Student: The target is the broad specificity phosphatase PhoE from Clostridium: MSNITTVLLIRHADIDIPDGVVDENSISLNSSGEKRAQDLVNIVEKAPISAVYTSNIHRSIQTAQPIFDRLHSSIEHKKIDSPEKIAEDILSNYKGQNVLVIHHSNTVPEIIQILSNKIVEISGFDDFYIVNIYTSDNNENKYTNVVHLKYGD

The starting design is a 68-residue minibinder: MRSNLSAAELRAVRRAFRRNGEALKARVIELIRQLDPKIVLDPDASDSLIDEVLDHLVNRAARRERAQ

The predicted pose of the binder on its target:
């Protein structure tokens, strides 16, 4: 029998680009982004996710925080910047399970390409990707599909 | 020389940066400054931040084009 690993992928929620010299870790979610991060909880609470991957960048972590504040404490939080390392970690540790990736407009497509060999784009803060990975009993990646949805208001 | 780019041109810059960001980083940061002088990126800005700003500029250009 095949195992199905399901990877949910989004970019961090809404921000504003500040005027002046931009310090990356000083950028927080704007009010729309805070609402979107809360809406995210309502979506993922229906899925039994085992882990949330973020980068080490504040806006990515901030988007994840309502999940940890409102949902079951057994969900692991893994802070990984490298798309290649995220893909490796998922396939090594969460085979047959569901995980959420909250990353960036450039890195989410990279992670999807590594997992699925498909090219996608992020065009908004509301893009929601699902990659299903079907592996054989001998642990080979044999088939993937990619679903593109929108979420929030 | 170039003070405005279309949404399509900005998407092309974004794709080029994604493919070859190390070589293009300084030129893309300077391009961003020319397009919006209020945005000042550190030379060491991450690729993700630069892509974020390019996406912002794409969306702004697209809105401008729809309004015409």
């Amino acid at each position: 029998m095949s195992n199905i690993t399901t990877v949910l992928l989004i970019r961090h929620a809404d921000i504003d680009i500040p005027d002046g010299v931009v310090d990356e870790n000083s950028i927080s979610l704007n009010s729309s982004g805070e609402k979107r991060a809360q809406d995210l909880v309502n979506i993922v609470e229906k899925a039994p996710i085992s882990a949330v991957y973020t980068s080490n960048i504040h806006r990515s972590i901030q988007t994840a925080q309502p999940i940890f504040d409102r949902l079951h404490s057994s969900i692991e939080h893994k802070k990984i910047d490298s798309p290649e390392k995220i893909a490796e970690d998922i396939l090594s540790n969460y085979k047959g399970q569901n995980v959420l990736v909250i990353h960036h407009s450039n890195t989410v497509p990279e992670i999807i390409q590594i997992l699925s060999n498909k090219i996608v784009e992020i065009s908004g803060f509301d893009d929601f990707y699902i990659v299903n990975i079907y592996t054989s009993d001998n642990n080979e990646n044999k088939y993937t599909n990619v679903v593109h949805l929108k979420y929030g208001d | 020389m170039r003070s405005n780019l279309s949404a399509a041109e900005l998407r092309a810059v974004r794709r080029a940066f994604r493919r070859n960001g190390e070589a293009l980083k300084a030129r893309v940061i300077e391009l961003i400054r020319q397009l919006d002088p209020k945005i000042v990126l550190d030379p060491d800005a991450s690729d993700s931040l630069i892509d974020e700003v390019l996406d912002h500029l794409v969306n702004r250009a697209a809105r401008r084009e729809r309004a015409q």

Where do they meet?

Tutor: Mostly on the target's loops. A binder loop runs along target residues I17 to V22, the binder's third helix faces R11, H12, E24 and H104 to N106, and its first helix reaches S105 and I122. Every structure and binding effect here is computed, not measured.

Student: How does L49→V look for binding?

Tutor: Poor; predicted binding deteriorates. In the third helix, leucine rests against target V22 and E24. Valine reaches only E24, so it is probably too short.

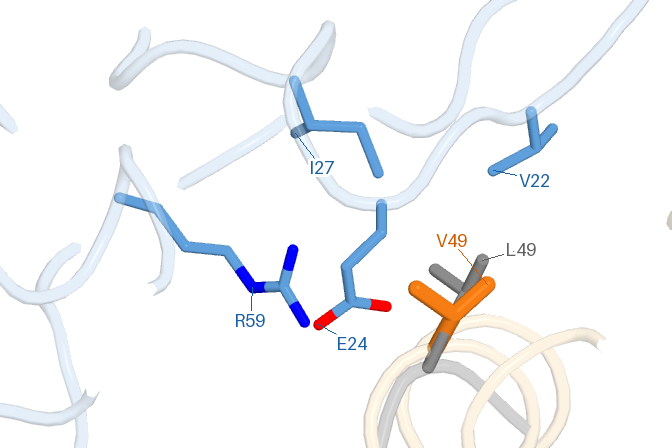
L49→V near target V22 and E24, with the old side chain gray, the new one orange and target residues blue. Dashes in these pictures mark polar contacts in a single prediction; some don't hold up in repeat predictions, and the text doesn't count them.

Student: What's S48→N/E52→Y likely to do to binding?

Tutor: Likely diminish it greatly, and the candidate cannot be placed reliably. Originally, binder S48 touches target H104 and hydrogen-bonds to N106, while E52 forms a salt bridge with R11, hydrogen-bonds to H12 and touches I15. Losing that charge may matter, but either replacement could be responsible.

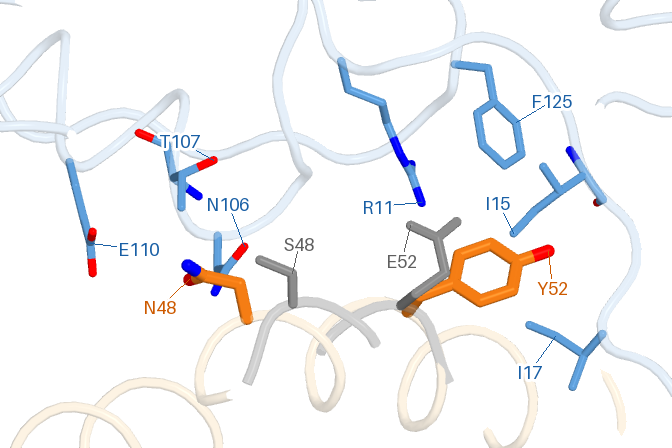
S48→N/E52→Y laid onto the earlier pose, near target R11, I15 and N106.

Student: After N59→K, does binding go down?

Tutor: No, it is predicted to stay about level. Asparagine only grazes target S123. Lysine hydrogen-bonds to that backbone but brings positive charge near target R11, and the effects may cancel.

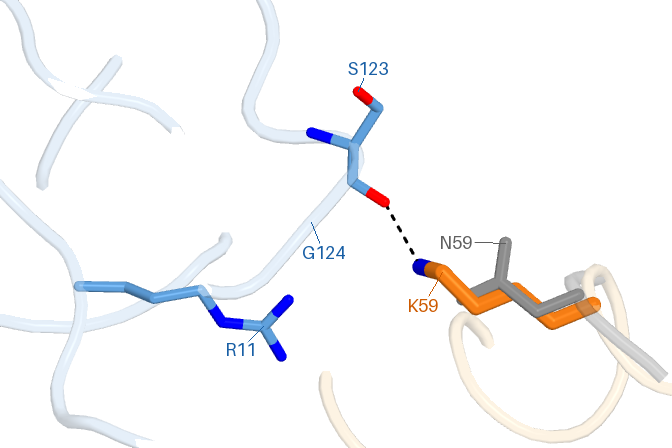
N59→K near target R11, S123 and G124.

Student: How does S48→N/E52→N look?

Tutor: Very poor; predicted binding drops sharply, again without a trustworthy pose. Asparagine is polar but cannot replace glutamate's salt bridge to target R11. Both candidates that alter E52 also carry N48, so the cause remains open.

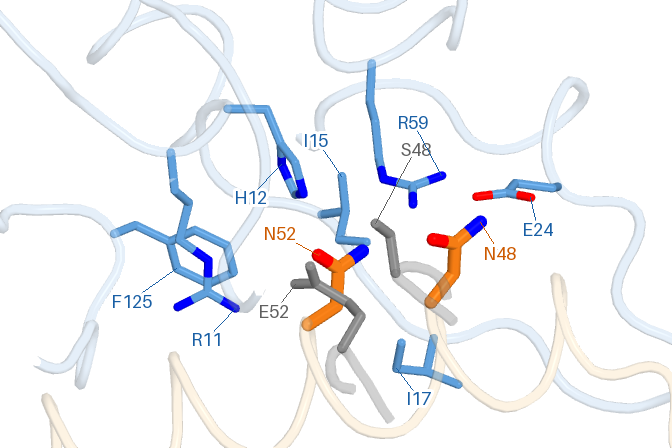
S48→N/E52→N laid onto the earlier pose, near target R11, H12 and E24.

Student: What's R14→M/R18→L likely to do?

Tutor: Likely diminish binding. These first-helix arginines hydrogen-bond to the target backbone, R14 at I122 and R18 at S105. Neither nonpolar side chain can do that, and neither keeps a steady contact.

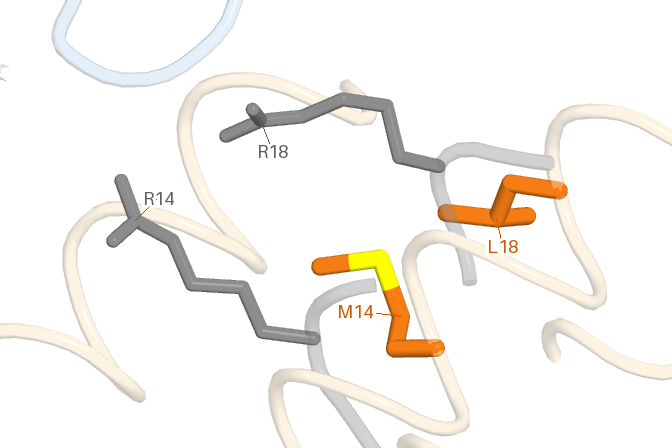
R14→M/R18→L, with the old binder laid onto the new pose and no target residue close enough to draw.

Student: Does S48→T lower binding?

Tutor: No, predicted binding rises instead, making this the current lead. Threonine keeps serine's contacts with target H104 and N106, and its extra methyl may settle the helix against them. Binder E52 gains a salt bridge to target R59 and binder R14 a hydrogen bond to S105, though binder V53 leaves I17.

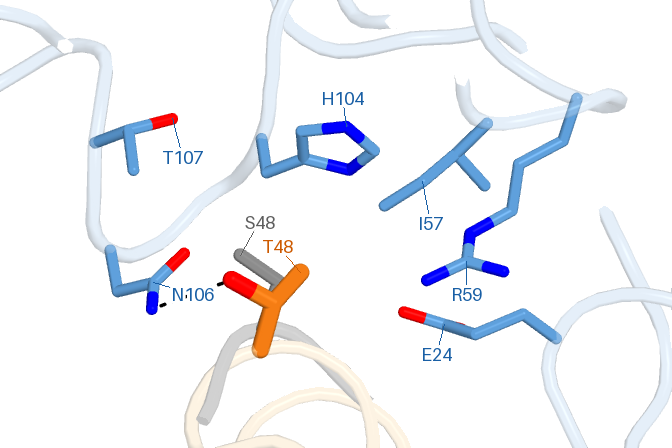
S48→T near target R59, H104 and N106.

Student: How does K38→L/D51→L look on that lead?

Tutor: Poor; predicted binding deteriorates. In the loop, leucine preserves K38's contact with target D19 and backbone bond to G20. At 51, leucine still touches target N106 but loses aspartate's hydrogen bond to S105, and binder R14 and R18 lose bonds to S105 too. That polar loss is a plausible cause, though neither replacement is isolated.

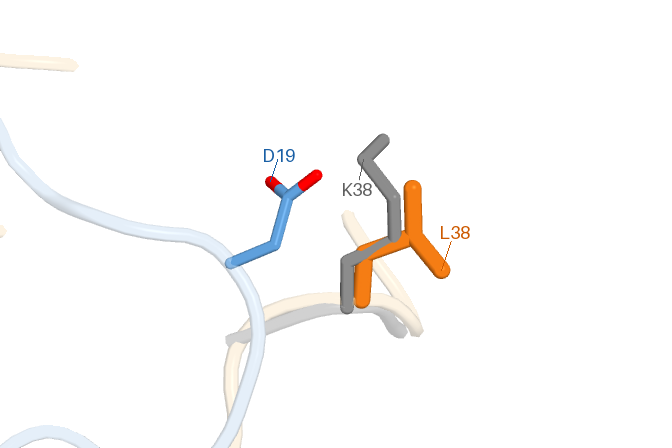
K38→L beside target D19.

Student: What's L49→S likely to do?

Tutor: Likely diminish binding. Serine hydrogen-bonds to target E24 but gives up leucine's contacts with V22 and D23. As with valine, leaving V22 uncovered seems costly.

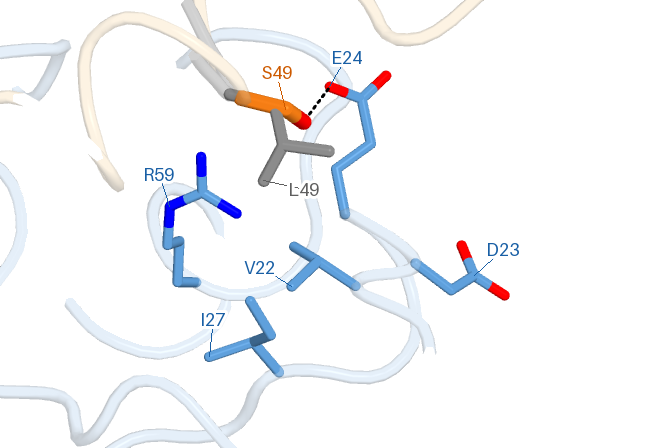
L49→S near target V22, D23 and E24.

Student: After D42→K/N59→R, does binding fall?

Tutor: No, it is predicted to rise, and this becomes the current lead. Neither old residue has a steady contact. Now the loop's K42 lies against target V21, binder R59 against F125, and binder V53 returns to I17. Long side chains apparently reach more hydrophobic surface, but the credit cannot be divided.

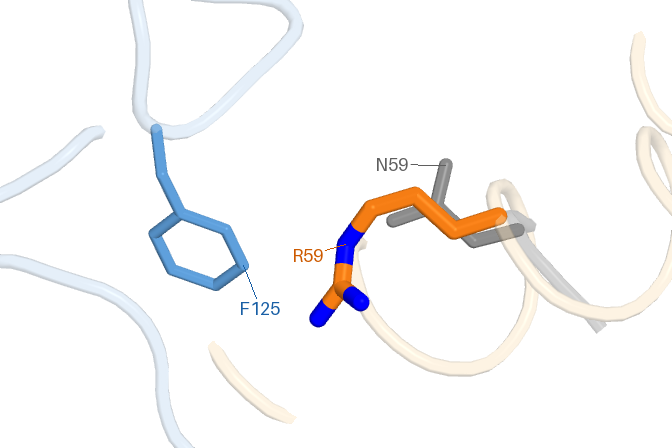
N59→R beside target F125.

Student: How does E52→Y/D55→E look?

Tutor: Very poor; predicted binding deteriorates badly. Tyrosine touches target I15, I17 and F125 and bonds to I15's backbone, but forfeits the links to target R11, R59 and H12. E55 keeps aspartate's salt bridge to R11, so suspicion falls on 52, where aromatic bulk seems no substitute for charge.

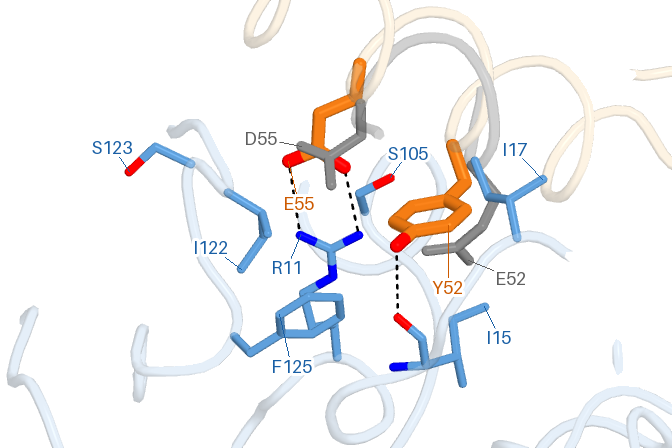
E52→Y/D55→E near target R11, I15, I17 and F125.

Student: What's L49→V/E52→K likely to do?

Tutor: Likely diminish binding greatly, with no dependable pose. Valine shortens the side chain covering target V22, already unfavorable alone. Lysine puts positive charge where glutamate pairs with target R11 and R59, so repulsion is plausible.

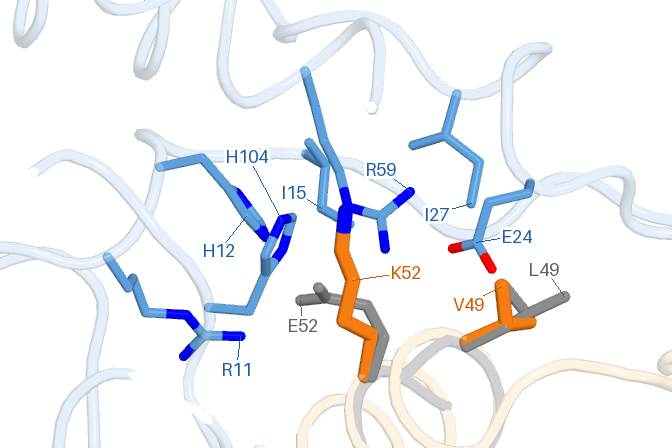
L49→V/E52→K laid onto the earlier pose, near target R11, E24 and R59.

Student: Does R15→V/I39→T reduce binding?

Tutor: Yes, predicted binding goes down. Binder R15 only brushes target E121, and valine has no steady contact. The loop's I39 sits against target I17, whereas the smaller, more polar threonine merely skims it and its neighbors. Binder V53 also leaves I17, so poorer coverage there may explain the drop.

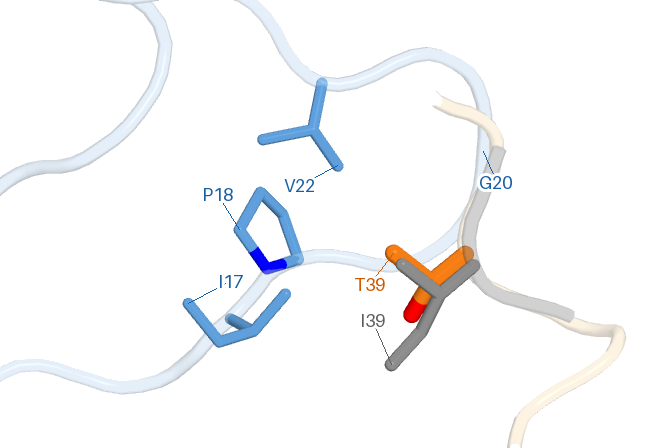
I39→T near target I17, P18, G20 and V22.

Student: How does L49→G/V53→L look?

Tutor: Very poor; predicted binding falls steeply. L53 keeps valine's contact with target I17, but glycine abandons V22, hardly reaches E24 and may loosen the helix. The loop also suffers: binder I39 loses I17, and V40 loses its backbone bond to G20. Either replacement could contribute.

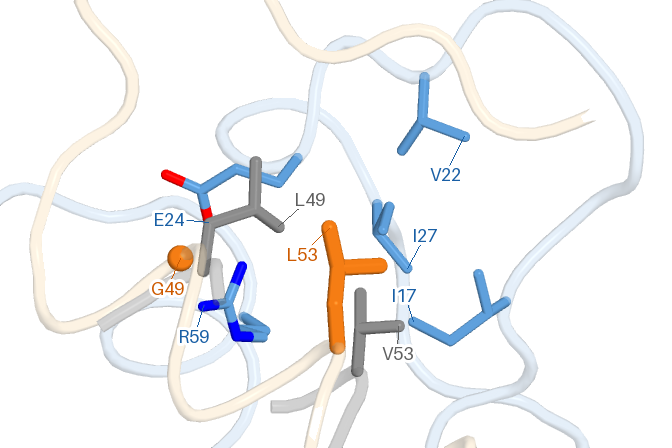
L49→G/V53→L near target I17, V22 and E24.

Student: What's S46→R/E52→L likely to do?

Tutor: Likely diminish binding greatly, and the placement is too uncertain to read new contacts. The candidate removes the loop serine that hydrogen-bonds to target E24, and offers a nonpolar side chain to the arginines that pair with binder E52.

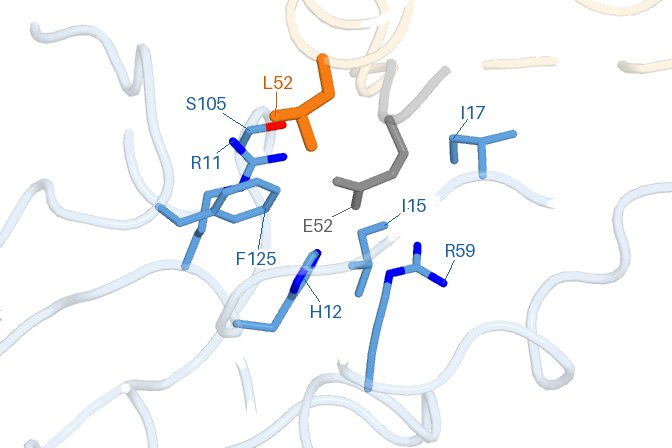
E52→L laid onto the earlier pose, near target R11, H12 and R59.

Student: After K38→R, does binding go down?

Tutor: No, it stays about level in the prediction. Arginine keeps the positive charge, the contact with target D19 and the bond to G20, which needs only the backbone.

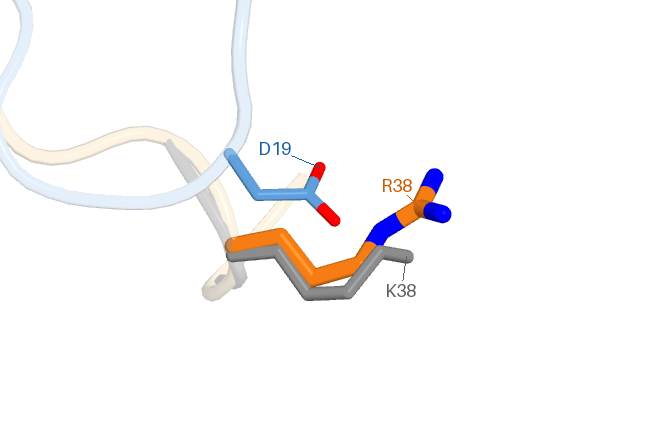
K38→R beside target D19.

Student: How does A23→R look?

Tutor: Unremarkable, with predicted binding essentially unchanged. At this second-helix position, neither alanine nor arginine steadily touches the target.

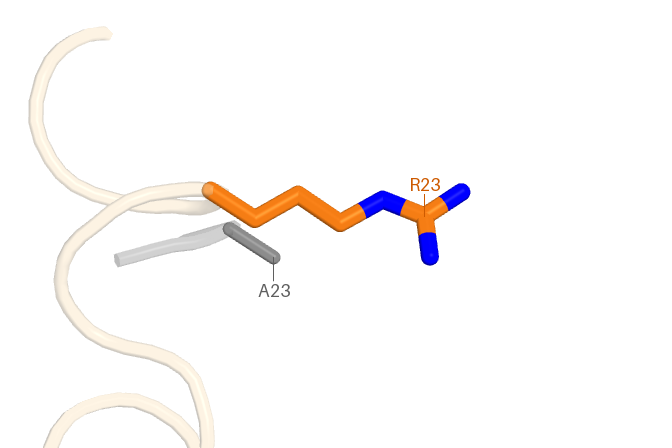
A23→R, with no target residue close enough to draw.

Student: What's R18→L/D55→N likely to do?

Tutor: Likely enhance binding, so it becomes the current lead. Binder residue 18 trades contact with target P109 for N106. N55 gives up aspartate's salt bridge to R11, instead resting against S123 and hydrogen-bonding to its backbone, something an amide can do as a donor. Binder R14 loses a bond to S105, and binder R59 leaves F125. The contacts don't clearly explain the net gain or which replacement supplies it.

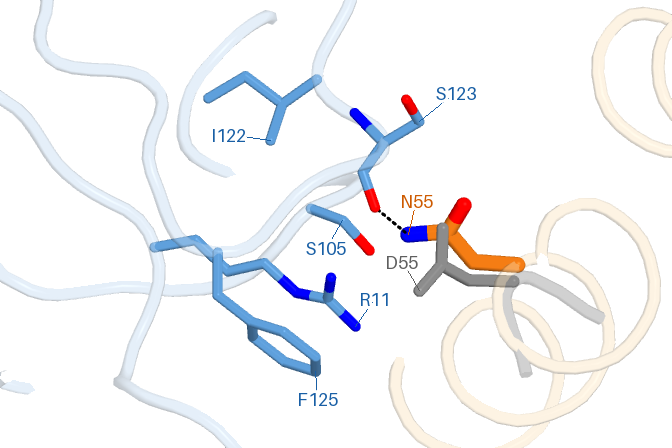
D55→N near target R11, S105 and S123.

Student: Which design comes out best overall?

Tutor: That one, carrying R18→L/D42→K/S48→T/N55 in place of D55/N59→R. It has a confidently modelled interface and far better predicted binding than the start: MRSNLSAAELRAVRRAFLRNGEALKARVIELIRQLDPKIVLKPDASDTLIDEVLNHLVRRAARRERAQ

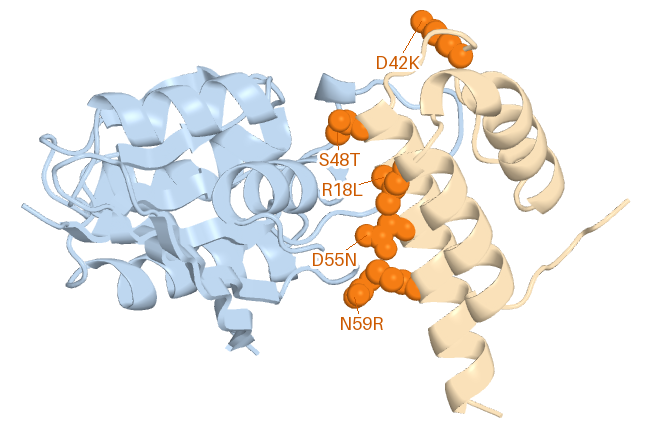
The final complex, with the target pale blue, the binder pale orange and side chains that differ from the start as orange spheres.

Student: So what does this target want?

Tutor: The predictions favor glutamate at binder position 52, facing target R11, R59 and H12. Every candidate lacking it fares far worse, though each carries another replacement too. They favor leucine at 49 over V22, and threonine rather than serine at 48, beside H104 and N106.

Less directly, they support hydrophobic I39 against target I17, V40's backbone bonds to G20 and V22, and hydrogen-bonding side chains at binder 14, 46 and 51. K42 with R59, and L18 with N55, are favored as pairs, while 23 and 38 tolerate arginine. Avoid shrinking 49, removing or reversing the charge at 52, and putting nonpolar side chains where the binder bonds to target S105 and I122 through residues 14 and 51.